# Designing a minibinder against LecE

The target is LecE from Alcaligenaceae.

Target sequence: MDRGEAWPLFGHFTGVVANMAQALDRERLALAQALGFTLPTLAQHYSRSYHVPLGPLEDIARAIDARGAGPLGPARLAHRYVLEDVPFGLVFQERLARLLGVDCPLLSACITLLEAVYAESFRDRNYLLAELLPEGMSAEALLAACRSACAAS

Starting binder sequence: MLNFLIYFLGFYSSDFFKGFKKFVKKNPENKGKKESKQAKLWLKYFNLIIKKLKKLLKAFKEN

This is the structural model for those sequences.
């Protein structure tokens, strides 16, 4: 598992993993829509980036992997990056989802899984949340702040 | 499997924050107006997390 060997990441986008990725993508897209913007689907993103036909995510990943064009996994993943970067993004997204009433159970499950794997409370470690999304902030206040982000001096 | 999950979630989060940043900056009702203190705080945070996630994702980039 932790052998330090690089390996093709898109080779793992098969079957049930592709199903999981698509379900997570729907949560991401729903949250963006609730905030007032749209994002391309993961399938659209990868189809355009790697110049493969648009289709089911598993087929796109298979096409990328067959051409040897996809990213390789790192030989070793630095724990510090996971501790600081991914949970800070994901925990913030989870807080946004709760504020907006967007159901993101898979996102929450991924955070909980990572907390178990790393024996850390990532939900308690995002010290910026109190400043960015204060206790008691309403969905209305959040959306108004987004709309006025570039309007006031 | 863990490395794949971390890569996917890093990309997942990075792409979300890039889109959110564009939405905040390109709201047509706000064109040509100065940024508020709240907008500066949000954009500073988005830039920070996008930069951190780029470092994570570079660990997965093809040589």
């Amino acid at each position: 598992m932790d052998r330090g060997e690089a390996w093709p990441l898109f080779g793992h986008f098969t079957g049930v993993v592709a199903n999981m990725a698509q379900a997570l993508d729907r949560e991401r897209l729903a949250l963006a829509q609730a905030l007032g913007f749209t994002l391309p689907t993961l399938a659209q993103h990868y189809s355009r980036s790697y110049h493969v036909p648009l289709g089911p995510l598993e087929d796109i990943a298979r096409a990328i992997d067959a051409r040897g064009a996809g990213p390789l996994g790192p030989a070793r993943l630095a724990h510090r990056y996971v501790l600081e970067d991914v949970p800070f993004g994901l925990v913030f997204q989870e807080r946004l989802a709760r504020l907006l009433g967007v159901d993101c159970p898979l996102l929450s499950a991924c955070i909980t899984l990572l907390e178990a794997v790393y024996a850390e409370s990532f939900r308690d470690r995002n010290y910026l949340l109190a400043e960015l999304l204060p206790e008691g902030m309403s969905a209305e206040a959040l959306l108004a702040a987004c709309r006025s982000a570039c309007a006031a001096s | 499997m863990l490395n794949f999950l971390i890569y996917f979630l890093g990309f997942y989060s990075s792409d979300f924050f890039k889109g959110f940043k564009k939405f905040v900056k390109k709201n047509p009702e706000n064109k040509g107006k100065k940024e508020s203190k709240q907008a500066k705080l949000w954009l500073k945070y988005f830039n920070l997390i996008i930069k951190k996630l780029k470092k994570l994702l570079k660990a997965f980039k093809e040589n």

Every structure and binding outcome here comes from prediction, and none has been measured.

## 1. F20V/E62D

Carrying F20V/E62D, the binder is predicted to bind worse than the starting design, which remains the template, the best design so far. Binder F20, in helix 1, rests against target L35, F37, L96 and C146, while E62, in the tail, has no consistent partner. Valine probably underfills that hydrophobic patch, but the variant cannot be placed reliably and the two changes are not separated.

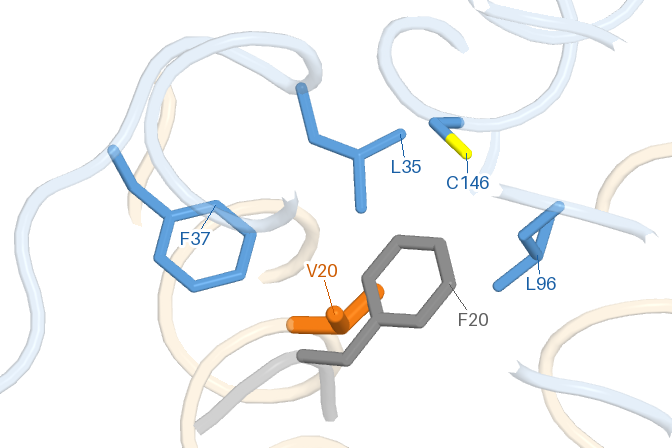
Binder F20V beside target L35, F37, L96 and C146, with the old side chain gray, the new one orange and target residues blue. In every panel, a dashed line is a polar contact in that particular model; the text counts only contacts that most of the models share.

## 2. F23Y

F23Y makes no appreciable difference to predicted binding. Tyrosine keeps this helix 1 ring against target G36 and F37 and also reaches C146 and C150. The site appears to tolerate a hydroxyl, but extra contacts need not bring a gain. The template keeps F23.

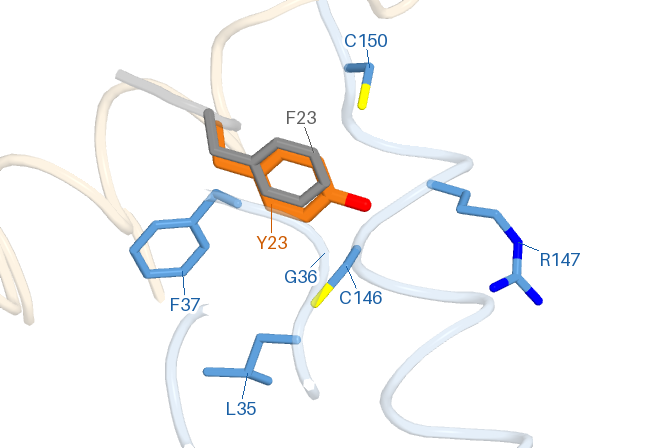
Binder F23Y with target G36, F37, C146 and C150.

## 3. G10M/F16V

The predicted binding outlook for G10M/F16V is strongly negative. In helix 1, G10 only grazes target V86, whereas F16 nestles among target R28, L31, A32, L35, F37, Q93 and L96. Methionine may crowd the first site, or valine may leave a cavity at the second. Without a dependable model of the complex, neither can be singled out, and both are dropped.

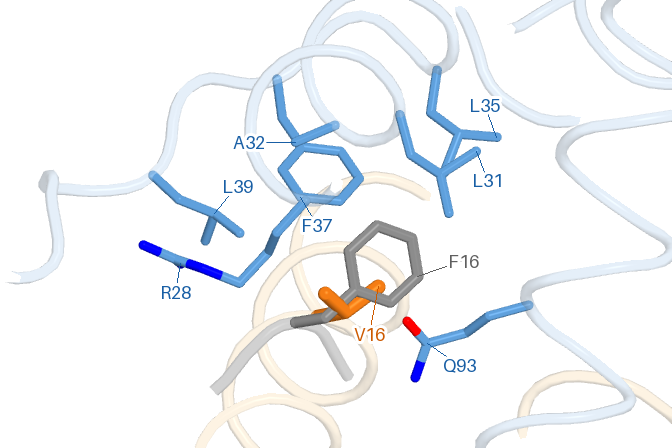
Binder F16V amid target R28, L31, A32, L35, F37 and Q93.

## 4. K33M

With K33M, the binder is expected to bind worse than the template. K33 lies in the loop between the helices, against target A151. Methionine has similar reach but no charge, and may suit a loop less well. The variant's placement is uncertain, so contacts cannot explain the loss. K33 stays.

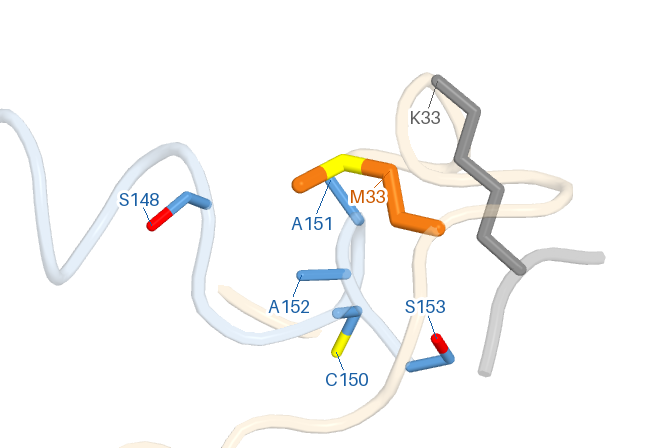
Binder K33M, laid onto the earlier design's pose, near target C150, A151 and A152.

## 5. N3T/F20T/L41Q

N3T/F20T/L41Q makes predicted binding much weaker and is discarded. In the template, N3 meets target W7, and L41, in helix 2, meets target E131. Threonine puts a small, polar group into F20's hydrophobic patch. As with valine, shrinking F20 accompanies a loss and an unreliable complex, which suggests the ring matters, though neither variant isolates it.

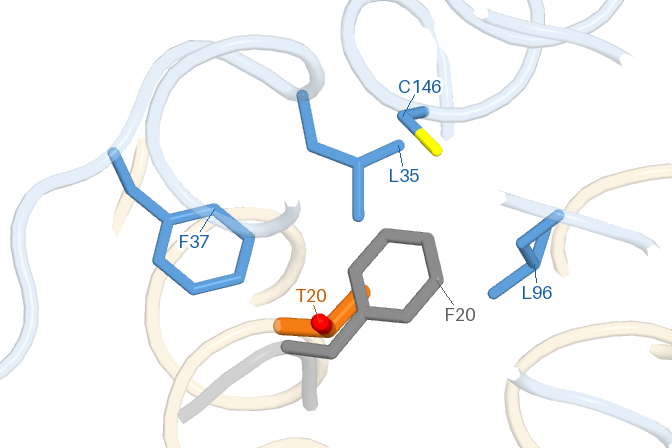
Binder F20T with target L35, F37, L96 and C146.

## 6. D15N

For D15N, the predicted binding outlook is neutral. Binder D15, in helix 1, forms a salt bridge with target R28, which asparagine replaces with a hydrogen bond. The negative charge therefore seems dispensable. The template is unchanged.

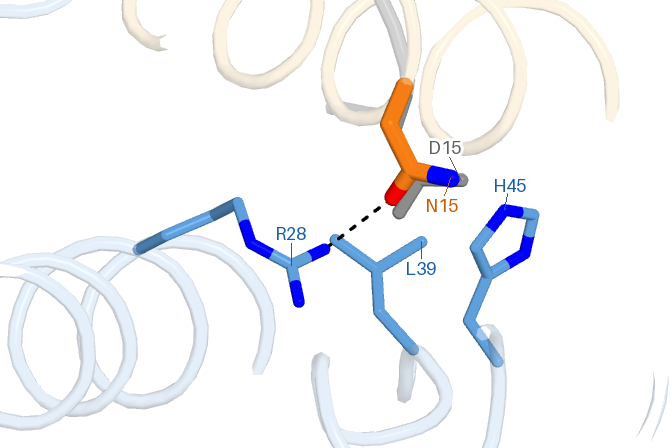
Binder D15N near target R28, L39 and H45.

## 7. D15L

Carrying D15L, the binder is predicted to bind better, and this variant becomes the template. Leucine gives up the salt bridge and lies against target R28 and H45. An exposed ion pair often contributes little because water competes for both charges, so covering these side chains may be worth more. Farther away, binder N3 gains a hydrogen bond to the backbone of target A75.

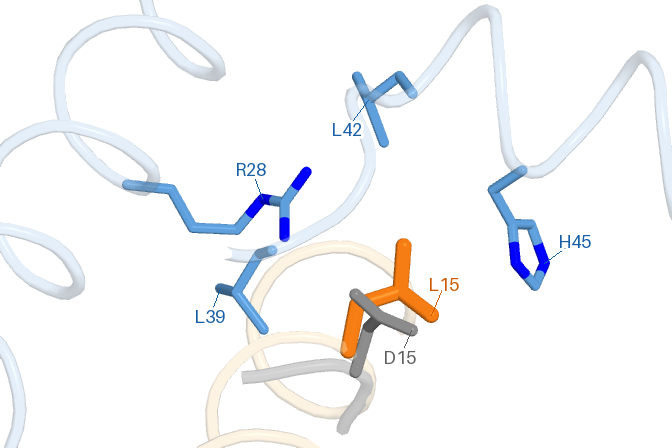
Binder D15L with target R28, L39, L42 and H45.

## 8. L15M

L15M makes predicted binding weaker, so leucine stays. Methionine keeps target H45 but trades R28 for L42, and binder N3 loses its hydrogen bond to target A75. Both side chains are hydrophobic, so the difference may lie in shape or in methionine's greater flexibility.

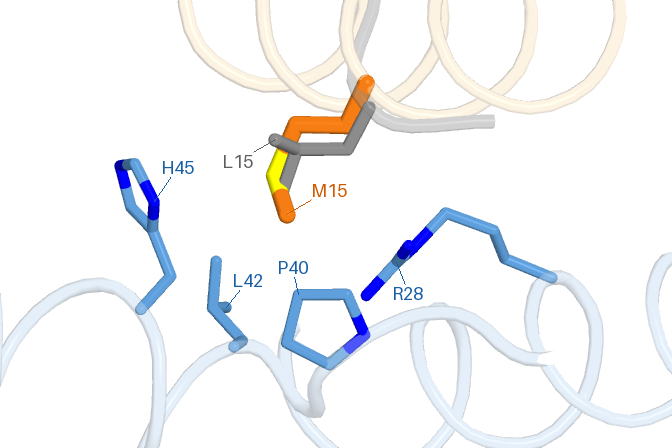
Binder L15M with target R28, L42 and H45.

## 9. F23Y/P28V

The predicted binding outlook for F23Y/P28V is positive, and both changes enter the template. Y23 keeps target G36, F37 and C146 but loses L35. At the end of helix 1, P28 has no regular partner, and valine just brushes target S148. Binder N27 gains a hydrogen bond to the backbone of target C146.

Removing proline restores a backbone NH and may let the helix end settle. F23Y was neutral alone, but on an earlier template, so the credit cannot be firmly assigned.

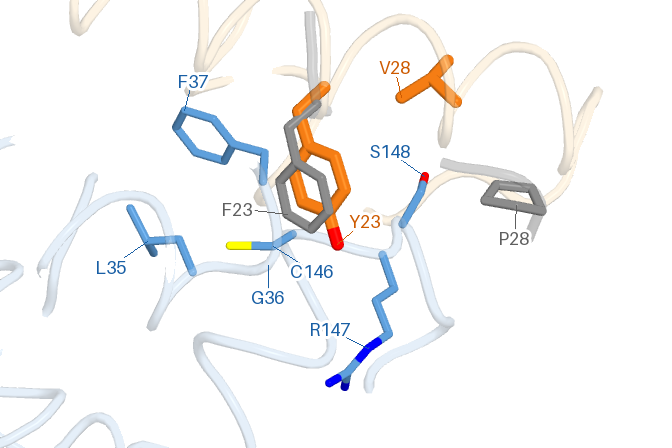
Binder F23Y and P28V with target G36, F37, C146 and S148.

## 10. Q38E

With Q38E, the binder is expected to bind worse, and Q38 is retained. This helix 2 glutamine hydrogen-bonds to the backbone of target E131 and L132 and touches M137 and A145. Glutamate keeps only a glancing contact with A145. It cannot donate hydrogen bonds to backbone carbonyls, and its charge may be unwelcome near target E131.

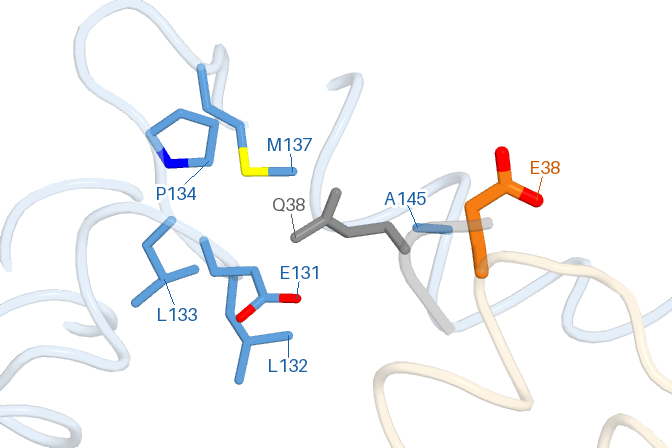
Binder Q38E with target E131, L132, M137 and A145.

## 11. L15Q

L15Q leaves predicted binding about the same, and the template keeps leucine. Glutamine only skims target R28, L39 and H45, where leucine sits firmly against R28 and H45. Since a polar residue matches leucine while methionine falls short, hydrophobicity alone cannot account for this position, and the contacts offer no simple rule.

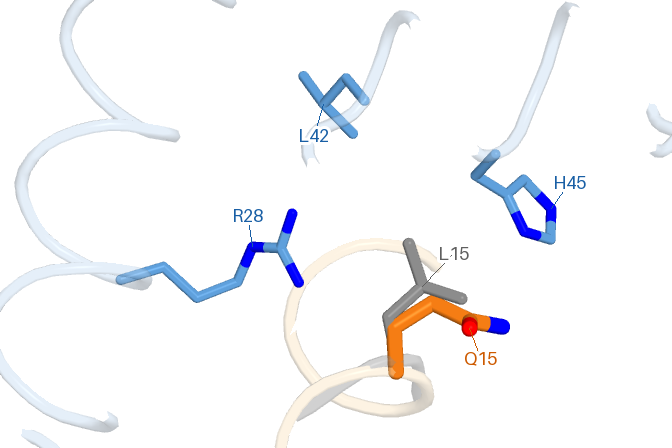
Binder L15Q with target R28, L42 and H45.

## 12. I49G

For I49G, the predicted binding outlook is neutral. Binder I49, in helix 2, leans on target F88, and glycine has no lasting contact. That interaction apparently adds little, although glycine generally destabilizes helices. The template keeps isoleucine.

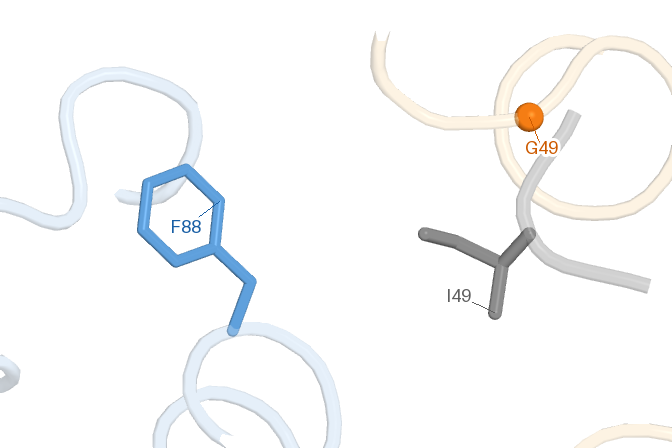
Binder I49G beside target F88.

## 13. Y12L

Carrying Y12L, the binder is predicted to bind better, giving a new template. Y12, in helix 1, touches target L24 and R28 and hydrogen-bonds to their backbone. Leucine forfeits those bonds, keeps both neighbors and adds target L42, while binder L9 now reaches target L24. A compact nonpolar side chain may fit here better than a ring with a hydroxyl to satisfy.

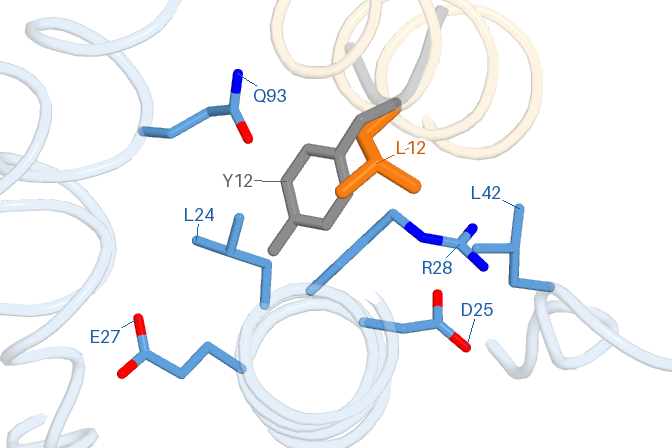
Binder Y12L with target L24, R28 and L42.

## 14. V24I/L41K/L56V

V24I/L41K/L56V makes predicted binding stronger, and all three changes are carried forward. In helix 1, I24 firms up valine's faint contact with target C146. In helix 2, K41 lies against target E131, which leucine hardly reaches; their charges are complementary, though no salt bridge is modelled. V56 touches target V82, L83 and V86, where leucine meets only V82. Any of these could contribute, and none is tested alone.

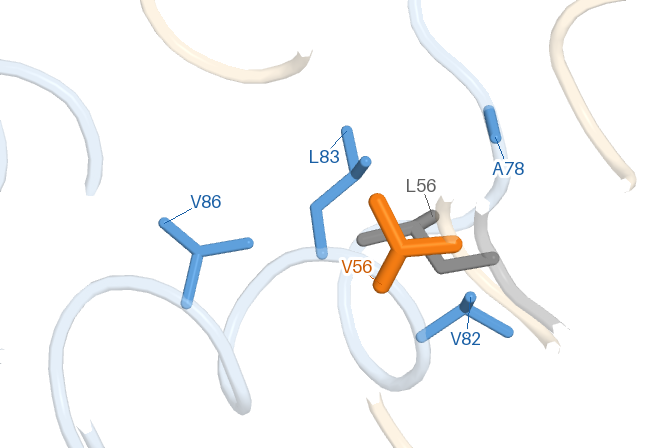
Binder L56V with target V82, L83 and V86.

## 15. W42M

The predicted binding outlook for W42M is negative, so W42 stays. This helix 2 tryptophan hydrogen-bonds to the backbone of target L132 and contacts L132, L142, A145 and C146. Methionine retains only L142, and binder K34 and S36 lose their backbone hydrogen bonds to target A151 and A149. The broad indole ring and its NH may help anchor this whole region.

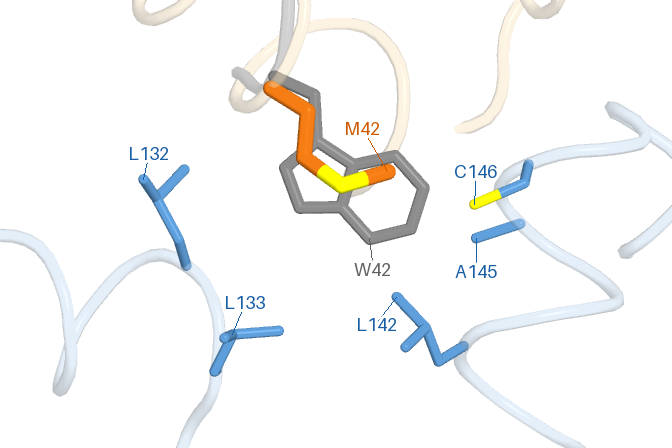
Binder W42M with target L132, L142, A145 and C146.

## 16. F8I

With F8I, the binder is expected to bind like the template, which keeps F8. The helix 1 ring touches target F13, A21, L24 and L42, while isoleucine reaches only F13 and A21. This site seems to accept a smaller hydrophobic residue.

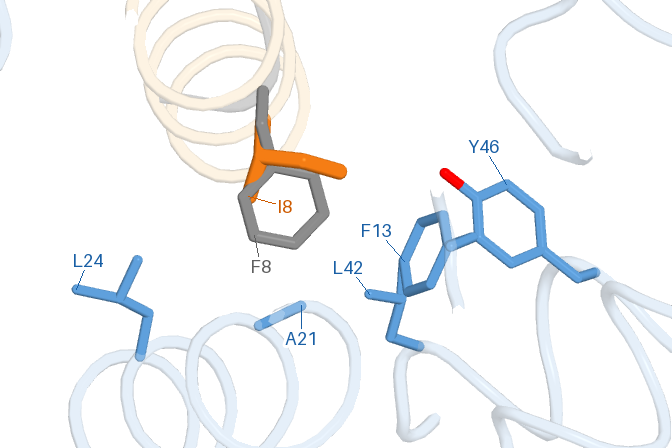
Binder F8I with target F13, A21, L24 and L42.

## What LecE wants from a binder

The best design is variant 14, which carries Y12L/D15L/F23Y/V24I/P28V/L41K/L56V. Its modelled interface is confident, and it is predicted to bind far better than the starting design.

Final binder sequence: MLNFLIYFLGFLSSLFFKGFKKYIKKNVENKGKKESKQAKKWLKYFNLIIKKLKKVLKAFKEN

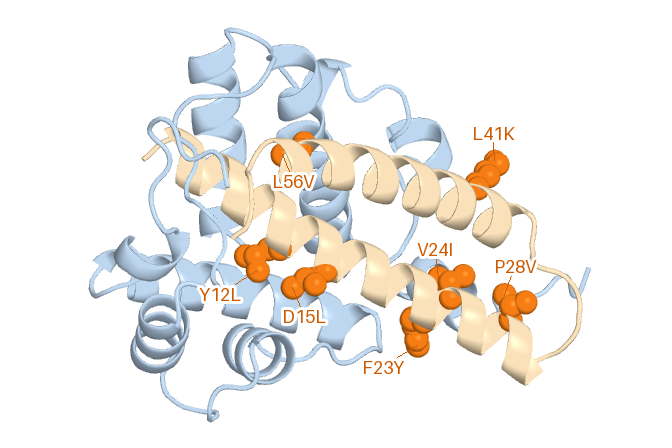
The final complex, with the target pale blue, the binder pale orange and side chains that differ from the start as orange spheres.

The predictions favor a largely hydrophobic face along helix 1. Binder F16 and F20 cover the target patch around L35 and L96, and are best kept large, although they were changed only alongside other residues. Binder F4, L9, F11 and F17 extend that face but are untested. Position 12 prefers leucine to tyrosine beside target L24 and R28, and position 8 accepts phenylalanine or isoleucine. Position 15 does well with leucine or glutamine and needs no salt bridge to target R28.

On helix 2, the predictions favor W42 and Q38, both able to donate hydrogen bonds to the target backbone around L132, while position 49 is forgiving. Y23/V28 and I24/K41/V56 are supported as groups.

The changes to avoid, by these predictions, are methionine at binder positions 15, 33 and 42, glutamate at 38, and combinations that shrink F16 or F20.